Minibinder mutations against a bacterial PTS sugar transporter subunit IIA

The binder, a helical protein of 64 residues, covered a surface of bacterial PTS sugar transporter subunit IIA formed by the face of one helix and neighbouring helix, strand and loop segments. Exposed leucines and isoleucines lay there beside two histidines, among positively charged lysines and arginines.

Target sequence: MKIADYLSESLIISDLACSDKNTVLKKFSDCVSQKFPKIPVDEVFTILKDREDLGSTGIGDGIAIPHGKTKKIDTLIVAFARSHEGISFDAIDDQPVKFFFLLLAPEDSASLHLKALAKISRMLKDPKFRERLADAKDATELFQLIQEKDDQV

Starting binder sequence: MSKEEQKILEQFLEFLATNYEPFMELFEKADDEEAFIEVVIKFAEKNPKEFEEMFEQFLKRYNQ

Predicted structure:
Amino acid sequence: MKIADYLSESLIISDLACSDKNTVLKKFSDCVSQKFPKIPVDEVFTILKDREDLGSTGIGDGIAIPHGKTKKIDTLIVAFARSHEGISFDAIDDQPVKFFFLLLAPEDSASLHLKALAKISRMLKDPKFRERLADAKDATELFQLIQEKDDQV
Amino acid sequence: MSKEEQKILEQFLEFLATNYEPFMELFEKADDEEAFIEVVIKFAEKNPKEFEEMFEQFLKRYNQ
Repeated sequence: MKIADYLSESLIISDLACSDKNTVLKKFSDCVSQKFPKIPVDEVFTILKDREDLGSTGIGDGIAIPHGKTKKIDTLIVAFARSHEGISFDAIDDQPVKFFFLLLAPEDSASLHLKALAKISRMLKDPKFRERLADAKDATELFQLIQEKDDQV
Repeated sequence: MSKEEQKILEQFLEFLATNYEPFMELFEKADDEEAFIEVVIKFAEKNPKEFEEMFEQFLKRYNQ
């Protein structure tokens, strides 16, 4: 599976400057709905919020993977955001989150959902890769780094 | 299985996919939910103490 096939520069927020979880989910919702207008922004936010309320998607090491399912898509949607300072996200290790991957999956493709979560987690658990993401200049460089790592794992 | 049990199972599989490196690789190769469950069962049979510890960590975070 290639995560970068579902990502583009327009789905990358290279400098996420906000202070709380709900604002993060809202910014992702705006980004996704602008690219995919079939899904209203409030619906994307509700999907992400409902999943987040079951237990934070902050998996530790500065990483979160906000995610959910919808019947309105027939393939994966992936987005990415970086926070230079980190954002409080109730992560499992109680540390700020600097790297966010958003994942929306078709509701009838449960296997794609878990495979994508596993792949994203493997990519981001590499501390050298996270260091390169932190040092990237812009969305173009972030996208190139994600493509390169995606090919290696 | 009840709807509540199915929801718990899904959340547990997500927890494994994002928090335990051995499952990350194995889940990328699995093609359906039954294959994911088989991977977990085989791990639990070989590693009962580690599995119990992982499940306890999951339960501490579930529905917080």

All structures were generated by modelling, and the effects on binding were predicted from those interfaces, not measured. Each mutant was made from the incumbent, the best binder so far, and compared with it.

1. Glutamate 28 to methionine in helix 2, with aspartate 32 to serine in the following loop, strengthened the modelled interaction. Met28 gave up a salt bridge to target Arg122 but still lay against that residue, Ala118 and Lys119, and also reached target Val153. A flexible nonpolar side chain may have suited this stretch of methyl groups and long hydrocarbon stems. Position 32 only grazed target Ser111 in either form, though its effect was not isolated. Both mutations were carried forward.

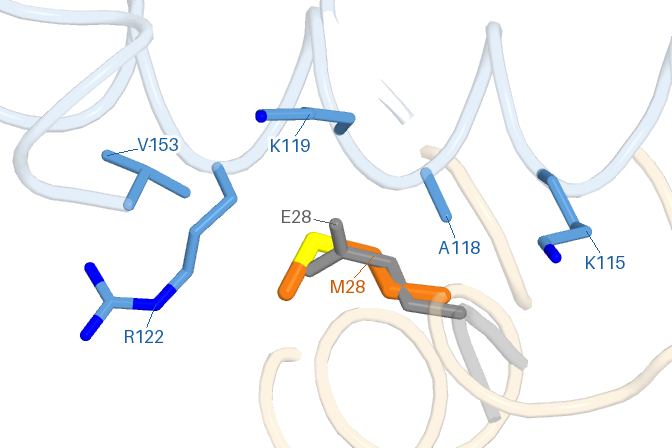
Glutamate 28 to methionine, with the old side chain in gray, the new one in orange, and target Ala118, Lys119, Arg122 and Val153 in blue. In every panel, a dashed line is a polar contact in that particular model; the text goes by what most predictions agree on, which may be fewer bonds.

2. With glutamate 14 to glutamine in helix 1 and arginine 61 to phenylalanine in helix 4, predicted affinity fell sharply. Glu14 had formed a salt bridge to target Arg51 and hydrogen bonds to His67 and His113, while Arg61 had bonded to the backbone of target Asp90. The mutant could not be placed reliably, so damage to these polar links was only an inference. The incumbent stayed.

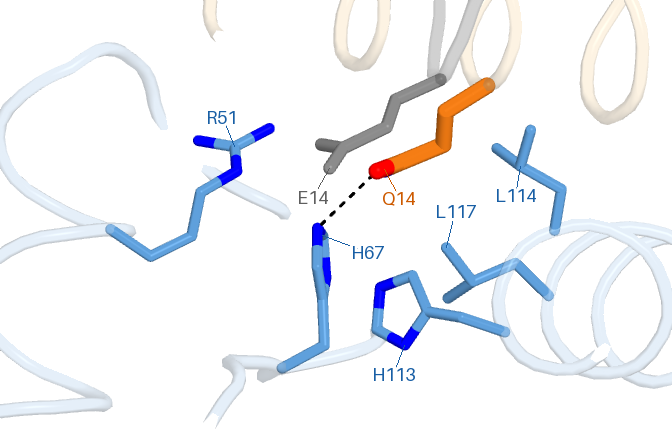
Glutamate 14 to glutamine, near target Arg51, His67 and His113.

3. Glutamine 11 to tyrosine and alanine 17 to tyrosine in helix 1, plus glutamate 25 to lysine in helix 2, made predicted binding much weaker. The original residues had contacted target Arg51, Ala118 and Arg122, respectively. No dependable binding arrangement emerged, and the mutant was dropped. Tyrosine may have been too large for alanine's place, and lysine may have turned a salt bridge into repulsion.

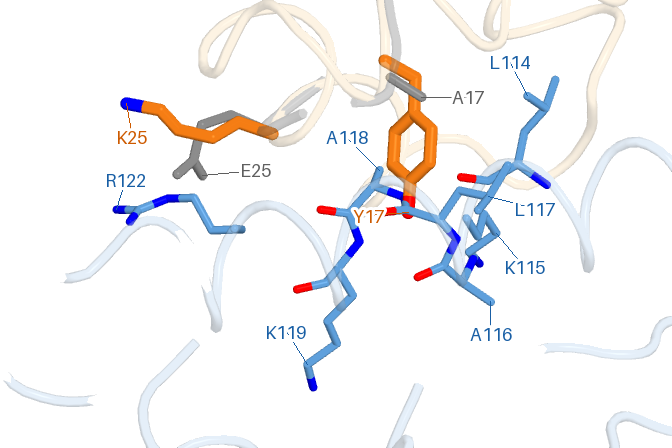
Alanine 17 to tyrosine and glutamate 25 to lysine, overlaid on the earlier design's pose beside target Leu114, Ala118 and Arg122.

4. Phenylalanine 15 to valine in helix 1 and glutamate 25 to aspartate left predicted affinity about the same. The shorter acid still paired with target Arg122, suggesting some freedom in length. Val15 lacked phenylalanine's faint contact with target Ile92. Binder Lys7 also left target Leu54, and Arg61 lost its hydrogen bond to target Asp90. Neither mutation was kept.

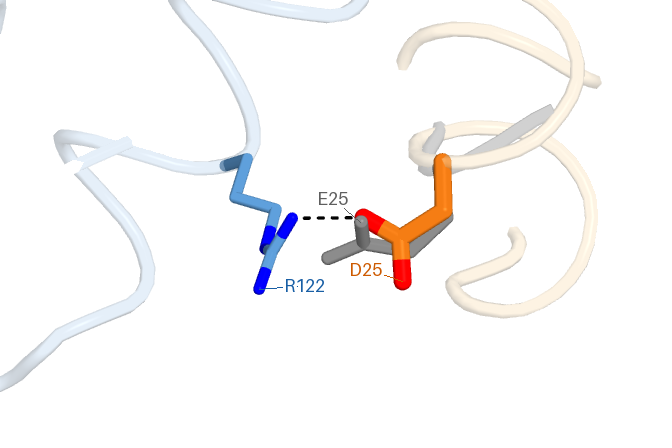
Glutamate 25 to aspartate, beside target Arg122.

5. After phenylalanine 36 to tyrosine in helix 3 and arginine 61 to tryptophan, the modelled interaction got far weaker. Tyr36 added hydrogen bonds to the target backbone at Ser111 and Lys115. Trp61 rested on target Gly55, abandoning arginine's contacts with Asp90 and Ile92, and helix 1 lost a contact with target Leu54 and a hydrogen bond to Arg51. The new bonds apparently did not repay these changes, and the incumbent remained.

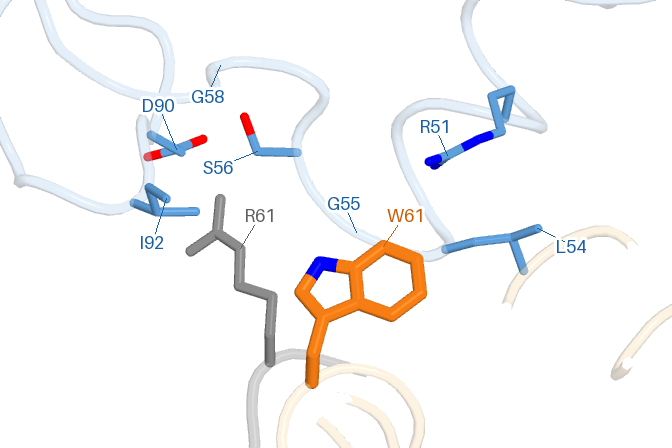
Arginine 61 to tryptophan, with target Gly55, Asp90 and Ile92.

6. Glutamate 14 to phenylalanine came with phenylalanine 36 to leucine, and predicted affinity fell steeply. Phe14 lay against target Thr57, Ile59, His67 and Leu117, but could not reproduce the acid's bonds to Arg51 and the histidines. Leu36 no longer reached target Lys115. Nonpolar packing seemed a poor substitute for the polar network, even with some new contacts elsewhere. The pair was discarded.

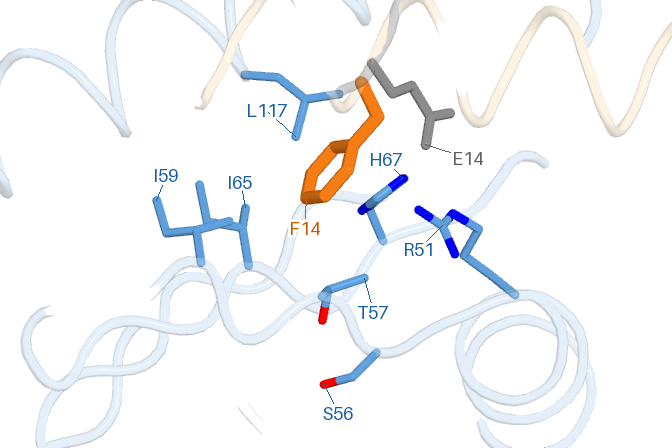
Glutamate 14 to phenylalanine, among target Arg51, Thr57, Ile59, His67 and Leu117.

7. Leucine 13 to methionine in helix 1 and glutamate 33 to leucine in helix 3 gave much weaker predicted binding. Met13 kept the contact with target Leu114, and position 33 stayed marginal, shifting from target Ala110 toward Ser111 and Leu114. Binder Glu14 exchanged packing against target His67 for Leu114, while binder Lys7 and Gln11 also lost interactions. These modest changes did not clearly explain so large a fall. The incumbent was retained.

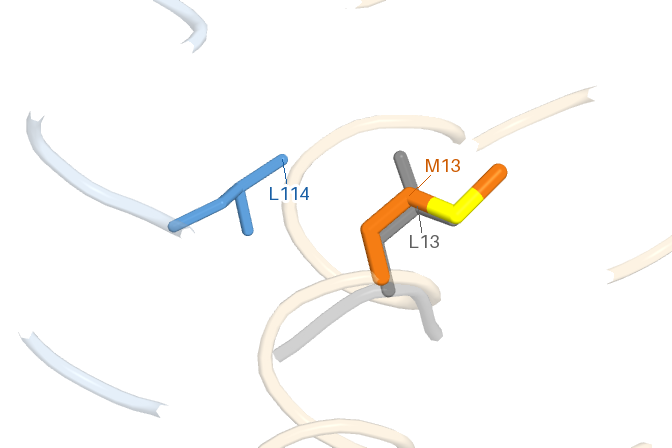
Leucine 13 to methionine, beside target Leu114.

8. For glutamine 11 to histidine with isoleucine 37 to threonine in helix 3, the modelled interaction was essentially unchanged. His11 leaned on target Arg51 without glutamine's hydrogen bond, which suggested that the bond was dispensable. Position 37 made no consistent contact with the target before or after. The mutant was not adopted.

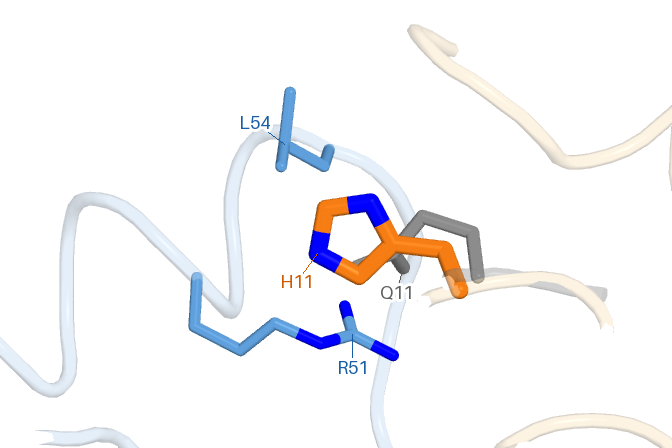
Glutamine 11 to histidine, with target Arg51 and Leu54.

9. Glutamate 10 to phenylalanine in helix 1 and methionine 24 to phenylalanine in helix 2 greatly weakened predicted binding. Phe10 traded a salt bridge with target Lys69 for packing against Lys69, Ala110, His113 and Leu114. Met24 had lain along target Ser121, Arg122 and Lys125, whereas Phe24 sat on Ala118, Lys119 and Arg122. Binder Met28 lost its own contact with Ala118, so the ring may have intruded on its neighbour. Both mutations were dropped.

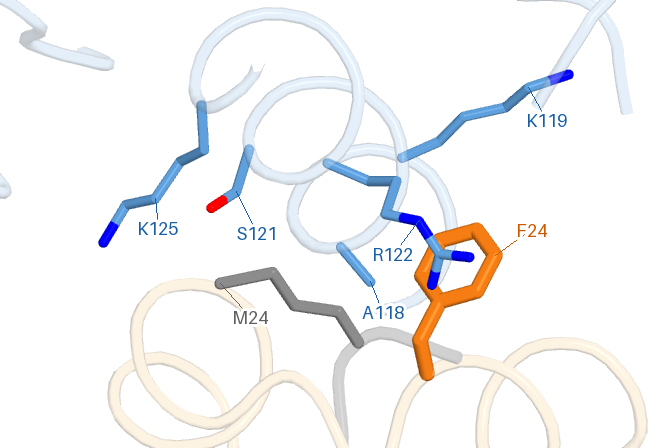
Methionine 24 to phenylalanine, with target Ala118, Lys119, Ser121, Arg122 and Lys125.

10. When lysine 7 to arginine in helix 1 accompanied methionine 24 to phenylalanine, predicted affinity fell. Arg7 preserved the contact with target Leu54. Phe24 again moved onto target Ala118 as Met28 left it, and binder Glu25 lost its salt bridge to target Arg122. The recurring shift pointed to a poor fit for the ring, despite new hydrogen bonds at binder Thr18. The incumbent held.

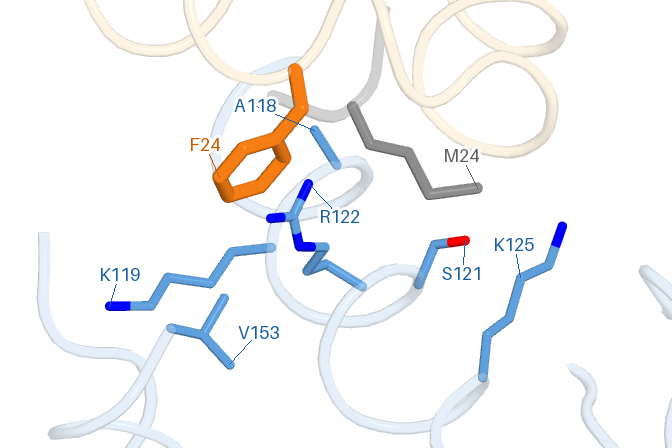
Methionine 24 to phenylalanine, near target Ala118, Arg122, Lys125 and Val153.

11. Glutamate 14 to glycine, together with glutamate 25 to aspartate, made the modelled interaction far weaker. The binder's position on the target was uncertain, and the mutant was set aside. Since Asp25 had been tolerated in mutant 4, the likelier cause was glycine, which offered no side chain to target Arg51 or the histidines and could have loosened the helix.

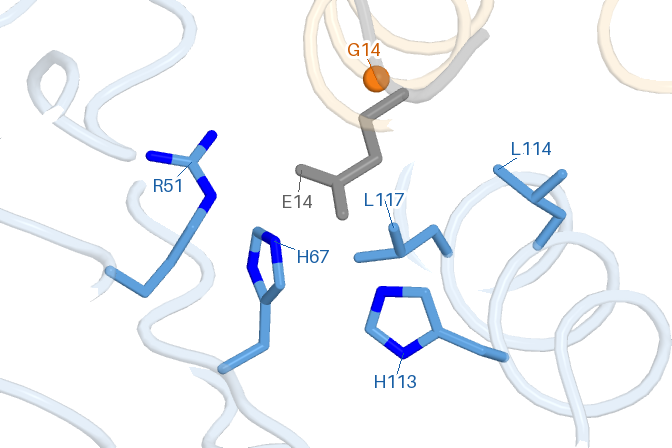
Glutamate 14 to glycine, overlaid on the earlier design's pose with target Arg51, His67 and His113.

12. Aspartate 31 to glutamate and tyrosine 62 to threonine, both in loops, kept predicted binding roughly level. Glu31 maintained the salt bridge to target Lys115 and added a backbone hydrogen bond with Ser111. Position 62 still only brushed target Leu54, and binder Gln11 lost its hydrogen bond to target Arg51. Neither mutation was carried forward.

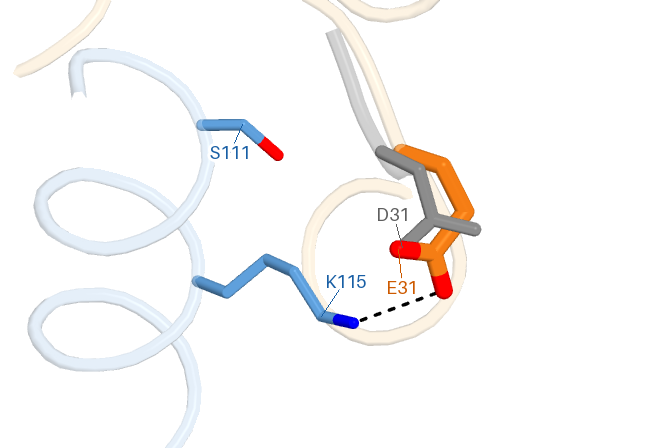
Aspartate 31 to glutamate, beside target Ser111 and Lys115.

13. With glutamate 10 to phenylalanine and methionine 24 to lysine, predicted binding was much weaker. No reliable complex was obtained, and the incumbent stayed. Removing the acid beside target Lys69 while placing a positive charge near Arg122 and Lys125 plausibly worsened the charge match at both sites.

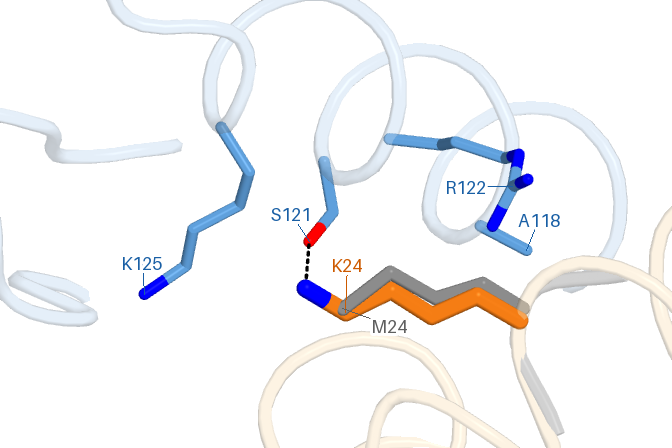
Methionine 24 to lysine, near target Ser121, Arg122 and Lys125.

14. Asparagine 19 to histidine in helix 1 was paired with aspartate 31 to asparagine, and predicted affinity rose. Asn19 had scarcely reached target Ile59 and Ile92, whereas the larger histidine ring settled against both. Asn31 replaced the salt bridge to target Lys115 with a hydrogen bond. Better cover of the isoleucines was a plausible reason, though either mutation could have contributed. This mutant became the incumbent.

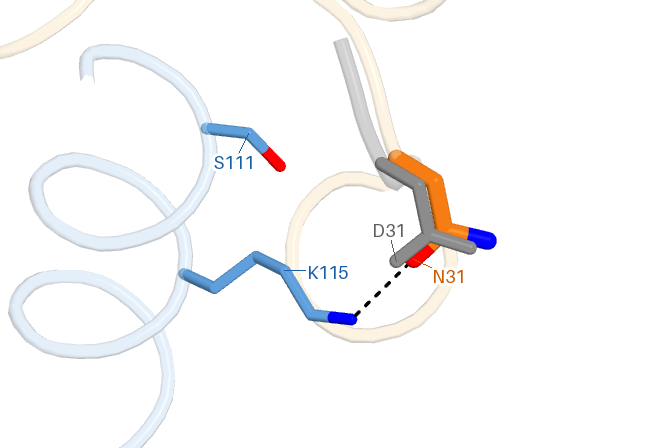
Aspartate 31 to asparagine, beside target Ser111 and Lys115.

15. Leucine 13 to isoleucine, methionine 24 to phenylalanine and, also in helix 2, phenylalanine 27 to tyrosine brought a large fall in predicted affinity. Ile13 stayed on target Leu114, and Tyr27 joined it there. Phe24 once more shifted toward target Ala118. In helix 1, Phe15, Ala17 and Thr18 lost their respective contacts with target Ile92, Ala118 and Ile59, suggesting that added bulk had disturbed the seating of that helix. None of the mutations was kept.

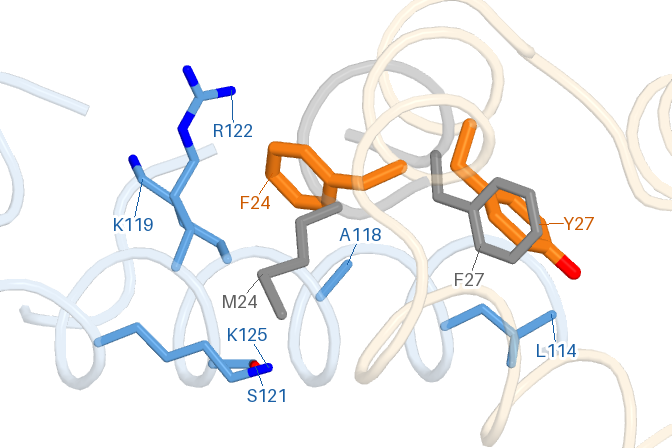
Methionine 24 to phenylalanine and phenylalanine 27 to tyrosine, with target Leu114, Ala118 and Arg122.

16. Glutamine 11 to histidine, leucine 13 to methionine and phenylalanine 36 to histidine made predicted binding stronger. His11 lay against target Arg51 and Leu54 without the former hydrogen bond, Met13 remained on target Leu114, and His36 kept target Ser111 and Leu114 but not Lys115. Binder Ala17 and Phe27 gained contacts with Leu114, and binder Ser32 formed a backbone hydrogen bond with Ser111, although binder Lys7 left Leu54. Because His11 and Met13 had each appeared earlier without a gain, the benefit may have come from closer packing around Leu114 in this combination. All three were kept.

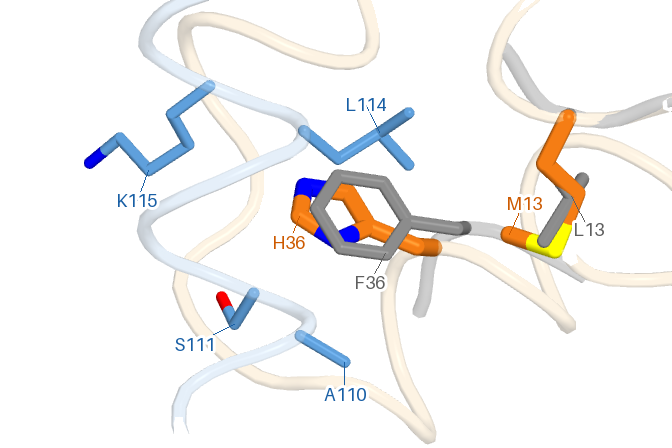
Phenylalanine 36 to histidine and leucine 13 to methionine, with target Ala110, Ser111, Leu114 and Lys115.

Mutant 16, which also carried the mutations of mutants 1 and 14, was the best design overall. Its interface was modelled with confidence, and its predicted binding was far stronger than that of the starting binder.

Final binder sequence: MSKEEQKILEHFMEFLATHYEPFMELFMKANSEEAHIEVVIKFAEKNPKEFEEMFEQFLKRYNQ

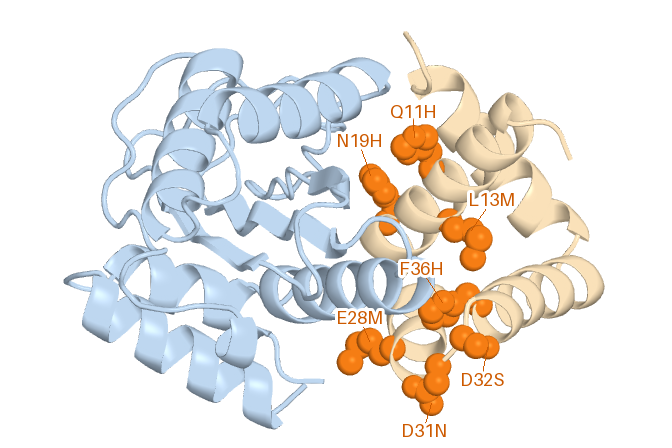
The final complex, with the target in pale blue, the binder in pale orange and side chains that differ from the start as orange spheres.

The predictions favored a binder that met the target's positive charges with well-placed acids: Glu14 against target Arg51, His67 and His113, Glu10 against target Lys69, and an acid at position 25 against target Arg122. They also favored flexible methionines at binder positions 24 and 28 along the target helix, and a cluster of Met13, small Ala17, Phe27 and His36 around target Leu114. Binder Phe15, Thr18, His19 and Arg61 covered the patch formed by target Ile59 and Ile92. A neutral polar residue at position 31 appeared sufficient for target Lys115, and position 11 did not appear to need a hydrogen bond.

The predictions disfavored mutants that removed the acid at binder position 10 or 14, put phenylalanine or lysine at 24, placed an aromatic ring at 61, or combined tyrosines at 11 and 17 with lysine at 25. Every mutant carried several mutations, so these preferences remained inferences, best supported at positions 14 and 24, where different replacements repeatedly accompanied weaker predicted binding.